Scientist: The starting design is an 89-residue helical minibinder against a bacterial acyl-CoA thioesterase.

The target sequence is: MHSPIYRRSYRQLVPITVRWGDMDAYGHVNNAMYSRYFETARMKFFESVNIFKYKEGERQAPAIVSATINFRQQVQYPAELEAGIRCVKVGTKSFTVEHHLFRAGTDEVVADGTTVIAWVDYAVGKAVPLPEPLKEVLGSCSR

The starting binder is: SNIALLFLFYAQFLAEFLHHLFDRYQEASGEEADEIFEQIEKNFKDFERALERAEALRGTEAYKQLKRRFKAYKKQLKRVRKEEKRRKQ

In silico complex, binder last:
């Protein structure tokens, strides 16, 4: 059986301050804003694994193939959240990250999901193996 | 094969990366700002090309959203270019 996800399951948590402008007409964080919060966390994760070092313009670069978001709780301004992201699967040509959004300082999950990133050679138009140094870093992070 | 779909996925990555680069530029100065500005210029051009290569998907909501982000980044880049000229004086 899989254990519940806890905030300490993540080595890094990205703080997210909910702004009044993030509310929809019903007084809760707009569902589209959860995507923006995870976007911020995803870019921080990419920095941490040096993915941008291996990008070569239009030749080889990552591609975001899919992203899922599950909405667990409504959030109202004011709120402080923490976004965790980690690699949970490393394939030959792709990897998968899992992300959770917690109420800051708690294990209360307000949203979660996954993103699949492929490594693509755009000159050929095909997915290609992850650069070996990136694959090594991702492997060490997936525990 | 659906090469347009691959370029749509690439455009999605570039949209997120440009957002990140613009945020970093706001916090940077000196040589770091110069380096980030060069990355913004290069990646904005790549974003434009990726959208051109994904044009067959122009009717999809995903493409339309990326096109809106492209237009917003185009305006933002004009402001950054003016700031770069002022910094270099």
């Amino acid at each position: 059986m899989h254990s519940p996800i806890y905030r300490r399951s993540y080595r890094q948590l990205v703080p997210i301050t909910v702004r009044w402008g993030d509310m929809d007409a019903y007084g809760h964080v707009n569902n589209a804003m959860y995507s923006r919060y995870f976007e911020t966390a995803r870019m921080k994760f990419f920095e941490s694994v040096n993915i941008f070092k291996y990008k070569e313009g239009e030749r080889q670069a990552p591609a975001i193939v899919s992203a899922t978001i599950n909405f667990r709780q409504q959030v109202q301004y004011p709120a402080e959240l923490e976004a965790g992201i980690r690699c949970v699967k490393v394939g030959t040509k792709s990897f998968t990250v899992e992300h959770h959004l917690f109420r800051a300082g708690t294990d209360e999950v307000v949203a979660d999901g996954t993103t699949v990133i492929a490594w693509v050679d755009y000159a050929v138009g095909k997915a290609v193996p992850l650069p070996e140094p990136l694959k090594e870093v991702l492997g060490s992070c997936s525990r | 094969s659906n090469i347009a779909l691959l370029f749509l996925f690439y455009a999605q990555f570039l949209a997120e990366f440009l957002h990140h680069l613009f945020d970093r530029y706001q916090e940077a100065s000196g040589e770091e700002a110069d380096e980030i500005f060069e990355q913004i210029e290069k990646n904005f051009k790549d974003f434009e090309r990726a959208l051109e290569r994904a044009e067959a998907l122009r009717g999809t909501e995903a493409y339309k959203q990326l096109k809106r982000r492209f237009k917003a980044y185009k305006k933002q880049l004009k402001r950054v270019r003016k700031e770069e000229k002022r910094r270099k004086q």

How does it sit?

Colleague: Every structure and outcome here comes from a prediction model, not from measurement. The binder's first helix makes most of the contact. Its Phe9 lies on the target strand Ala63–Val65, while its Phe13 rests against the target's Phe46, Phe52, Lys55, Pro62 and Ile64. Binder Leu6, Phe7 and Tyr10 cover the region around target Tyr122 and Gly125. Further along, binder Glu16, His19 and His20 meet charged residues on a target helix. The binder's other two helices add polar contacts.

Scientist: What does Phe9→Leu do in the binder?

Colleague: It is predicted to weaken binding. Phenylalanine covers target Ala63, Ile64 and Val65 and shares a backbone hydrogen bond with Ile64. Leucine keeps only Val65, and binder Gln12 and Phe13 also lose Ile64. Phe9 stays.

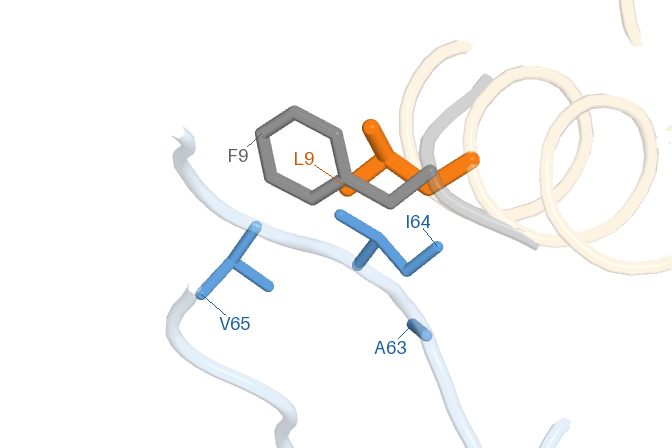
Phe9→Leu is shown with the old side chain gray, the new one orange, and target Ala63, Ile64 and Val65 blue. The close-ups each come from a single predicted structure, whose polar contacts are dashed; a bond that most other predictions lack is treated as absent in the text.

Scientist: And Phe7→Met together with Phe9→Val?

Colleague: That design comes out behind in the prediction. Met7 gives up the ring's contact with target Tyr122, while Val9 touches Tyr122 instead of the Ala63–Val65 strand. Two aromatic rings go at once, so the cost cannot be assigned to either. Neither substitution is kept.

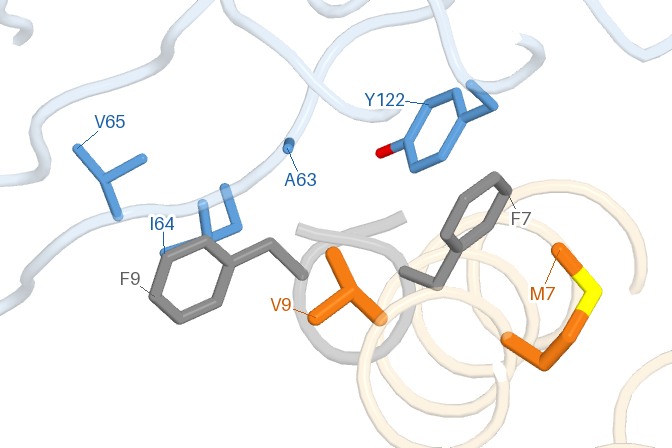
Phe7→Met and Phe9→Val appear with target Ala63, Ile64, Val65 and Tyr122.

Scientist: How about Leu14→Thr?

Colleague: It scores below the starting design and is dropped. Leucine only grazes target Lys55, and threonine has no lasting contact, so the interface explains little. Threonine's branching near the backbone may suit the first helix less well.

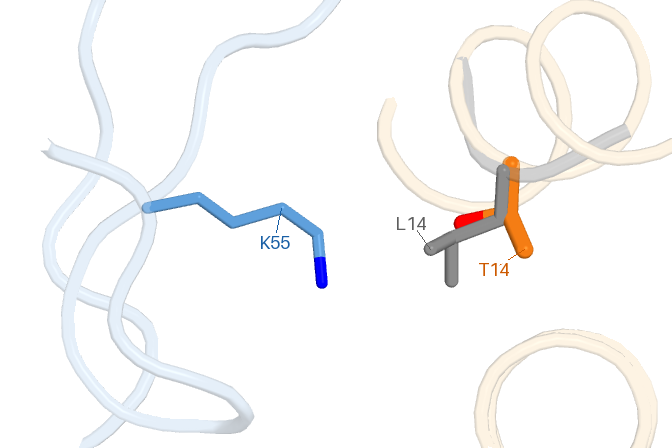
Leu14→Thr is drawn with target Lys55.

Scientist: What happens with Phe9→Arg?

Colleague: This is expected to be a weaker binder. Arginine retains target Val65 but loses Ala63 and Ile64, including the backbone hydrogen bond. A flexible, charged side chain probably covers this nonpolar patch less well than a ring. Binder Tyr10 gains a hydrogen bond to target Lys55, but the starting design stands.

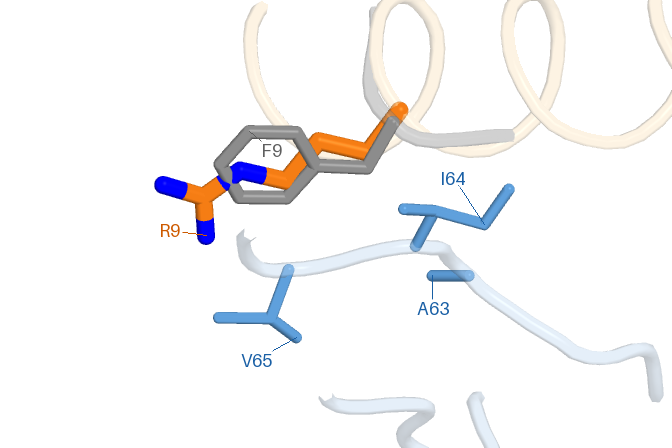
Phe9→Arg is shown beside target Ala63, Ile64 and Val65.

Scientist: And Ile3→Pro?

Colleague: It comes out ahead in the prediction and becomes the working design. Both residues merely brush target Gly125. Elsewhere, binder Leu6 gains target Lys126, and binder Glu16 loses target Met43. Proline often fits the first turn of a helix, so it may help by settling the binder's own backbone.

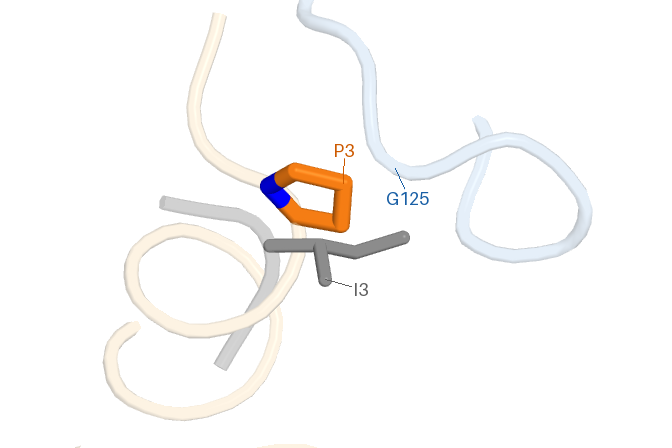
Ile3→Pro appears with target Gly125.

Scientist: With that in place, what does Asp23→Glu do?

Colleague: The substitution is predicted to be deleterious. Aspartate lightly touches target Thr40, whereas glutamate finds no steady partner, and binder His19 loses its hydrogen bond to target Glu39. With the charge unchanged, the extra length may be unsettling this polar edge. Asp23 remains.

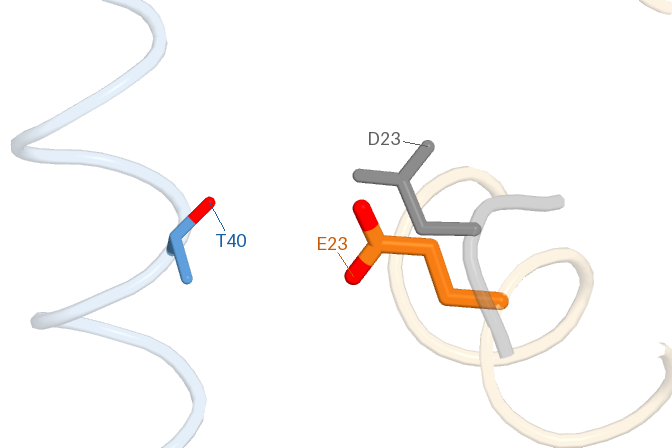
Asp23→Glu is drawn with target Thr40.

Scientist: What about Gln12→Tyr?

Colleague: It scores far below the working design and is discarded. Glutamine rests against target Ile64, which tyrosine hardly touches despite being larger. The rigid ring may not fit beside the strand, though that one contact scarcely explains so large a drop.

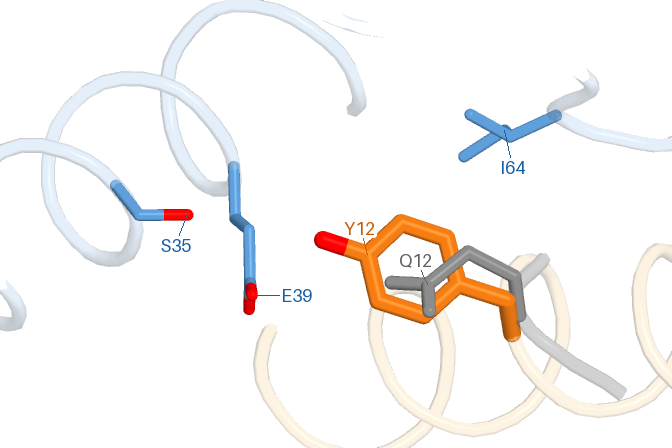
Gln12→Tyr is shown with target Ser35, Glu39 and Ile64.

Scientist: And Phe9→Tyr?

Colleague: That is predicted to strengthen binding, so Tyr9 joins Pro3 in the working design. Like phenylalanine, tyrosine covers target Ala63, Ile64 and Val65 and keeps the backbone hydrogen bond to Ile64. The ring evidently preserves the fit, but the contacts do not reveal what the hydroxyl adds.

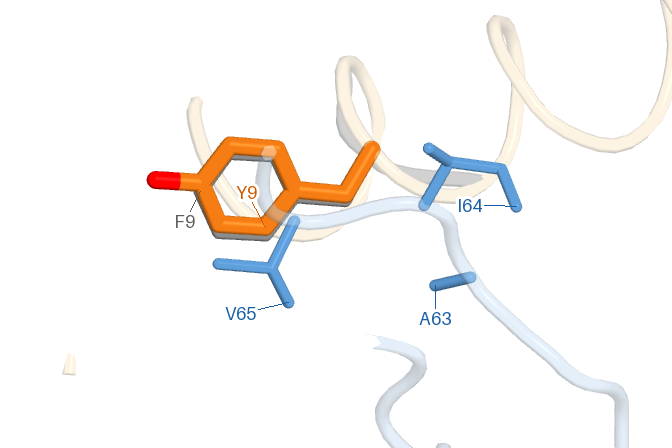
Phe9→Tyr appears beside target Ala63, Ile64 and Val65.

Scientist: How does Tyr10→Phe fare?

Colleague: It falls behind the working design in the prediction. Either ring lies against target Ala61 and Tyr122, and binder Phe13 and Asn43 even gain contacts with target Lys55. The hydroxyl seems useful for a reason these contacts leave unexplained, and Tyr10 is retained.

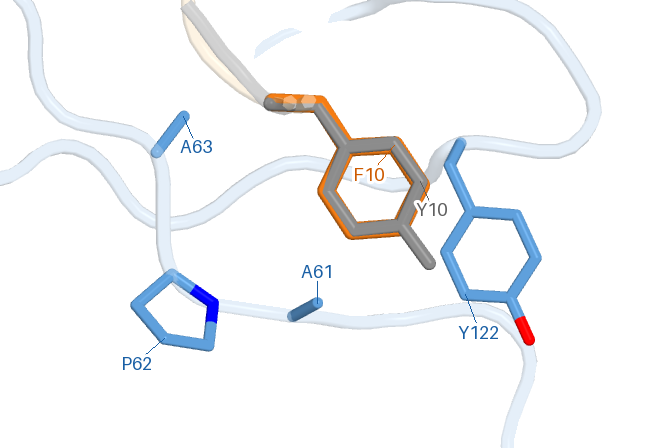
Tyr10→Phe is drawn with target Ala61, Pro62, Ala63 and Tyr122.

Scientist: What does Phe17→Arg do?

Colleague: It is predicted to be roughly neutral. Phenylalanine touches target Met43 and Phe52, while arginine keeps only Met43, perhaps through the nonpolar part of its side chain. Reaching Phe52 from here appears dispensable, but with no clear gain, Phe17 stays.

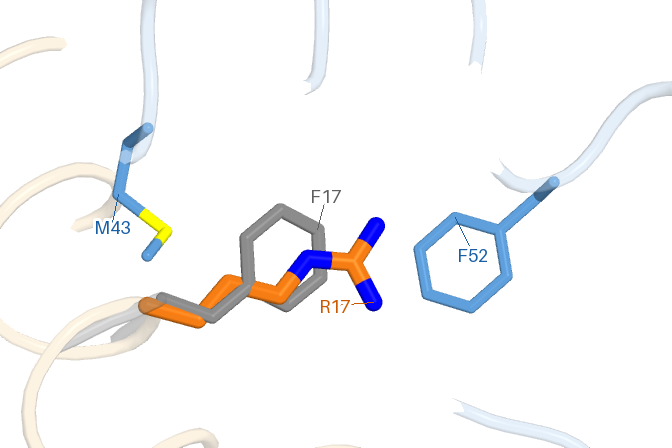
Phe17→Arg is shown with target Met43 and Phe52.

Scientist: And Phe13→Met?

Colleague: This design is expected to be a much weaker binder and is set aside. In the working design, the ring nestles among target Met43, Phe46, Phe52, Pro62 and Ala63. Methionine loses Met43 and Ala63 while picking up Ile64, and binder Tyr9 loses its backbone hydrogen bond. A broad, rigid ring probably fills the space between the target's helix and strand in a way that a flexible hydrophobic chain cannot.

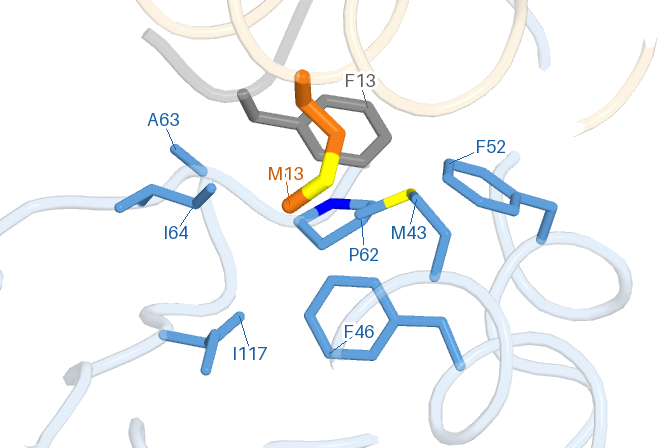
Phe13→Met appears among target Met43, Phe46, Phe52, Pro62, Ala63, Ile64 and Ile117.

Scientist: What about Tyr9→Lys?

Colleague: It is predicted to weaken binding greatly. Tyrosine's packing and backbone hydrogen bond along the target strand shrink to a faint touch on Ile64, and binder Gln12 loses that residue too. Although lysine has the same backbone groups, an aromatic side chain seems to help hold them in position. Tyr9 is kept.

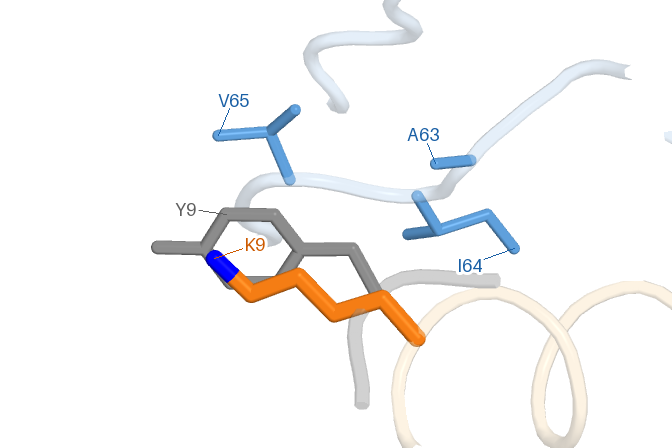
Tyr9→Lys is drawn beside target Ala63, Ile64 and Val65.

Scientist: How does Glu16→Gly turn out?

Colleague: It comes out far behind in the prediction, so Glu16 stays. Glutamate forms a salt bridge with target Arg42, despite lying against the like-charged Glu39. Glycine only skims target Glu39 and Met43, and binder Tyr9 loses its backbone hydrogen bond. Both the missing salt bridge and glycine's tendency to loosen a helix could contribute.

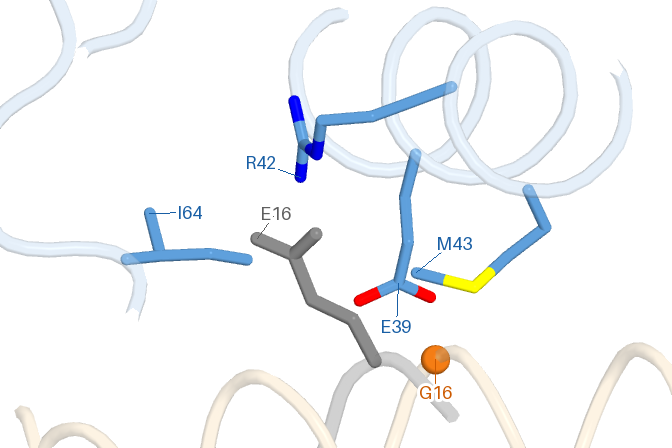
Glu16→Gly is shown with target Glu39, Arg42, Met43 and Ile64.

Scientist: And His20→Tyr together with Ala62→Arg?

Colleague: The pair is predicted to be beneficial, and both enter the working design. Tyr20 preserves histidine's contact with target Met43 and hydrogen bond to Glu47, and adds packing against Lys44. On the binder's third helix, Ala62 has no steady contact, but the long arginine donates hydrogen bonds to the backbone of target Ile64 and Val65. Binder Tyr10, Phe13 and Asn43 also engage target Lys55. Either substitution, or both, could account for the gain.

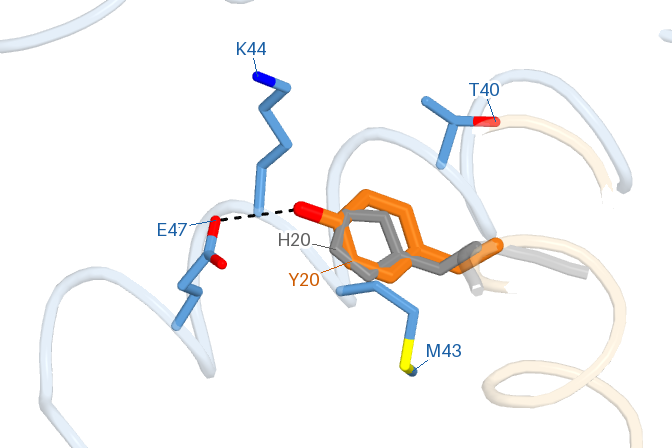
His20→Tyr appears with target Thr40, Met43, Lys44 and Glu47.

Scientist: What about Pro3→Leu with Phe7→Ser?

Colleague: Together they score below the working design, and neither is carried forward. Leu3 sits more firmly on target Gly125 than proline does, but Ser7 loses the ring's contacts with target Tyr122, Val124 and Gly125. Binder Arg53 also loses a hydrogen bond to the backbone of target Ala123. Uncovering this loop is a plausible cost, though removing proline may matter too.

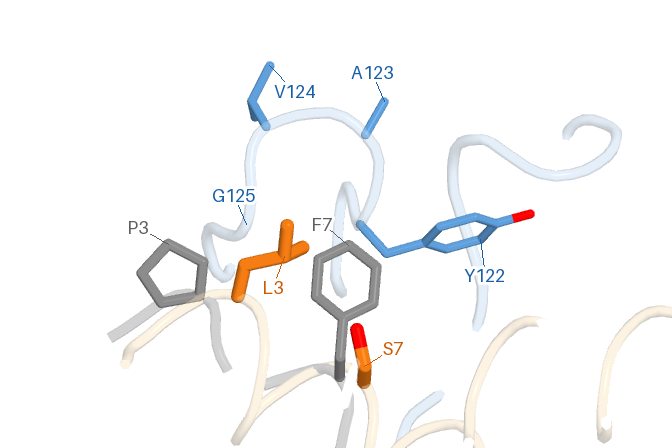
Pro3→Leu and Phe7→Ser are drawn with target Tyr122, Ala123, Val124 and Gly125.

Scientist: What does Leu6→Phe do?

Colleague: It comes out about level in the prediction, so Leu6 remains. Both side chains lie along target Gly125, Lys126 and Ala127, suggesting that leucine is already large enough. Elsewhere, binder Arg69 gains packing against target Arg36, while binder Tyr10, Phe13 and Asn43 let go of target Lys55.

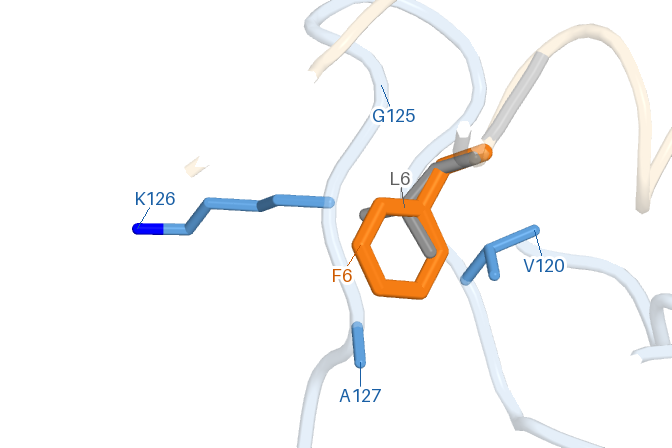
Leu6→Phe is shown with target Val120, Gly125, Lys126 and Ala127.

Scientist: And Tyr9→Ile with Asp46→Gln?

Colleague: That combination is predicted to be strongly deleterious and is not adopted. Ile9 holds only Ala63 of the target strand, without the backbone hydrogen bond. On the binder's second helix, Gln46 replaces a salt bridge to target Lys55 with a hydrogen bond and touches target Glu58. The binder also shifts on the target. Losing the ring fits the other results at position 9, but the lost charge may share responsibility.

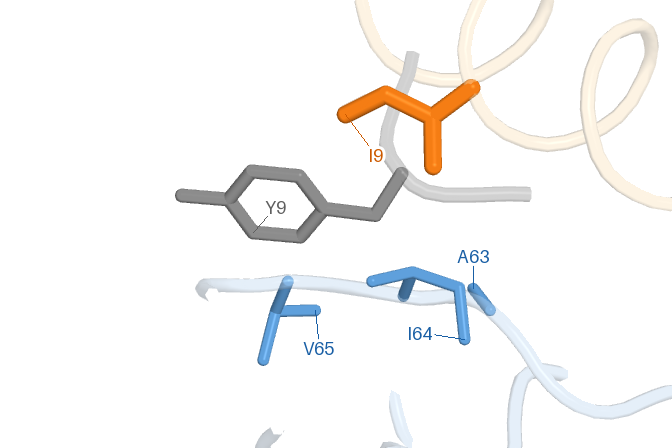
Tyr9→Ile appears beside target Ala63, Ile64 and Val65.

Scientist: Which design is best overall?

Colleague: The one carrying Ile3→Pro, Phe9→Tyr, His20→Tyr and Ala62→Arg. It is expected to be a far stronger binder than the starting design, and its interface is modelled with confidence.

Its sequence is: SNPALLFLYYAQFLAEFLHYLFDRYQEASGEEADEIFEQIEKNFKDFERALERAEALRGTERYKQLKRRFKAYKKQLKRVRKEEKRRKQ

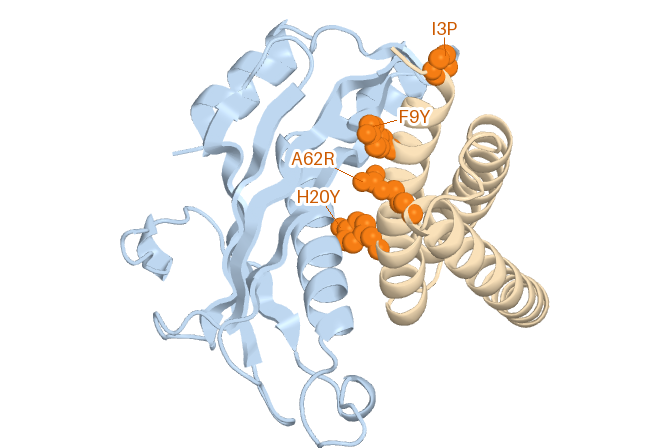
The final complex shows the target in pale blue, the binder in pale orange, and side chains that differ from the start as orange spheres.

Scientist: So what does this target want from a binder?

Colleague: The predictions favor aromatic anchors on the binder's first helix. Position 9 prefers tyrosine, then phenylalanine, lying along target Ala63–Val65 with a backbone hydrogen bond. Position 13 prefers phenylalanine against target Phe46 and Phe52. Around them, the favored binder residues are Tyr10 on target Ala61 and Tyr122, Gln12 on target Ile64, and Glu16 paired with target Arg42.

Proline is favored at binder position 3, and Tyr20 and Arg62 are favored as a pair. Binder Phe7 looks worth keeping on the target loop, though it is never changed alone. Position 6 tolerates phenylalanine and position 17 arginine.

The predictions argue against aliphatic or positively charged residues at binder position 9, and strongly against tyrosine at 12, methionine at 13 or glycine at 16. They also disfavor threonine at 14 and glutamate at 23, so even positions with little target contact call for care.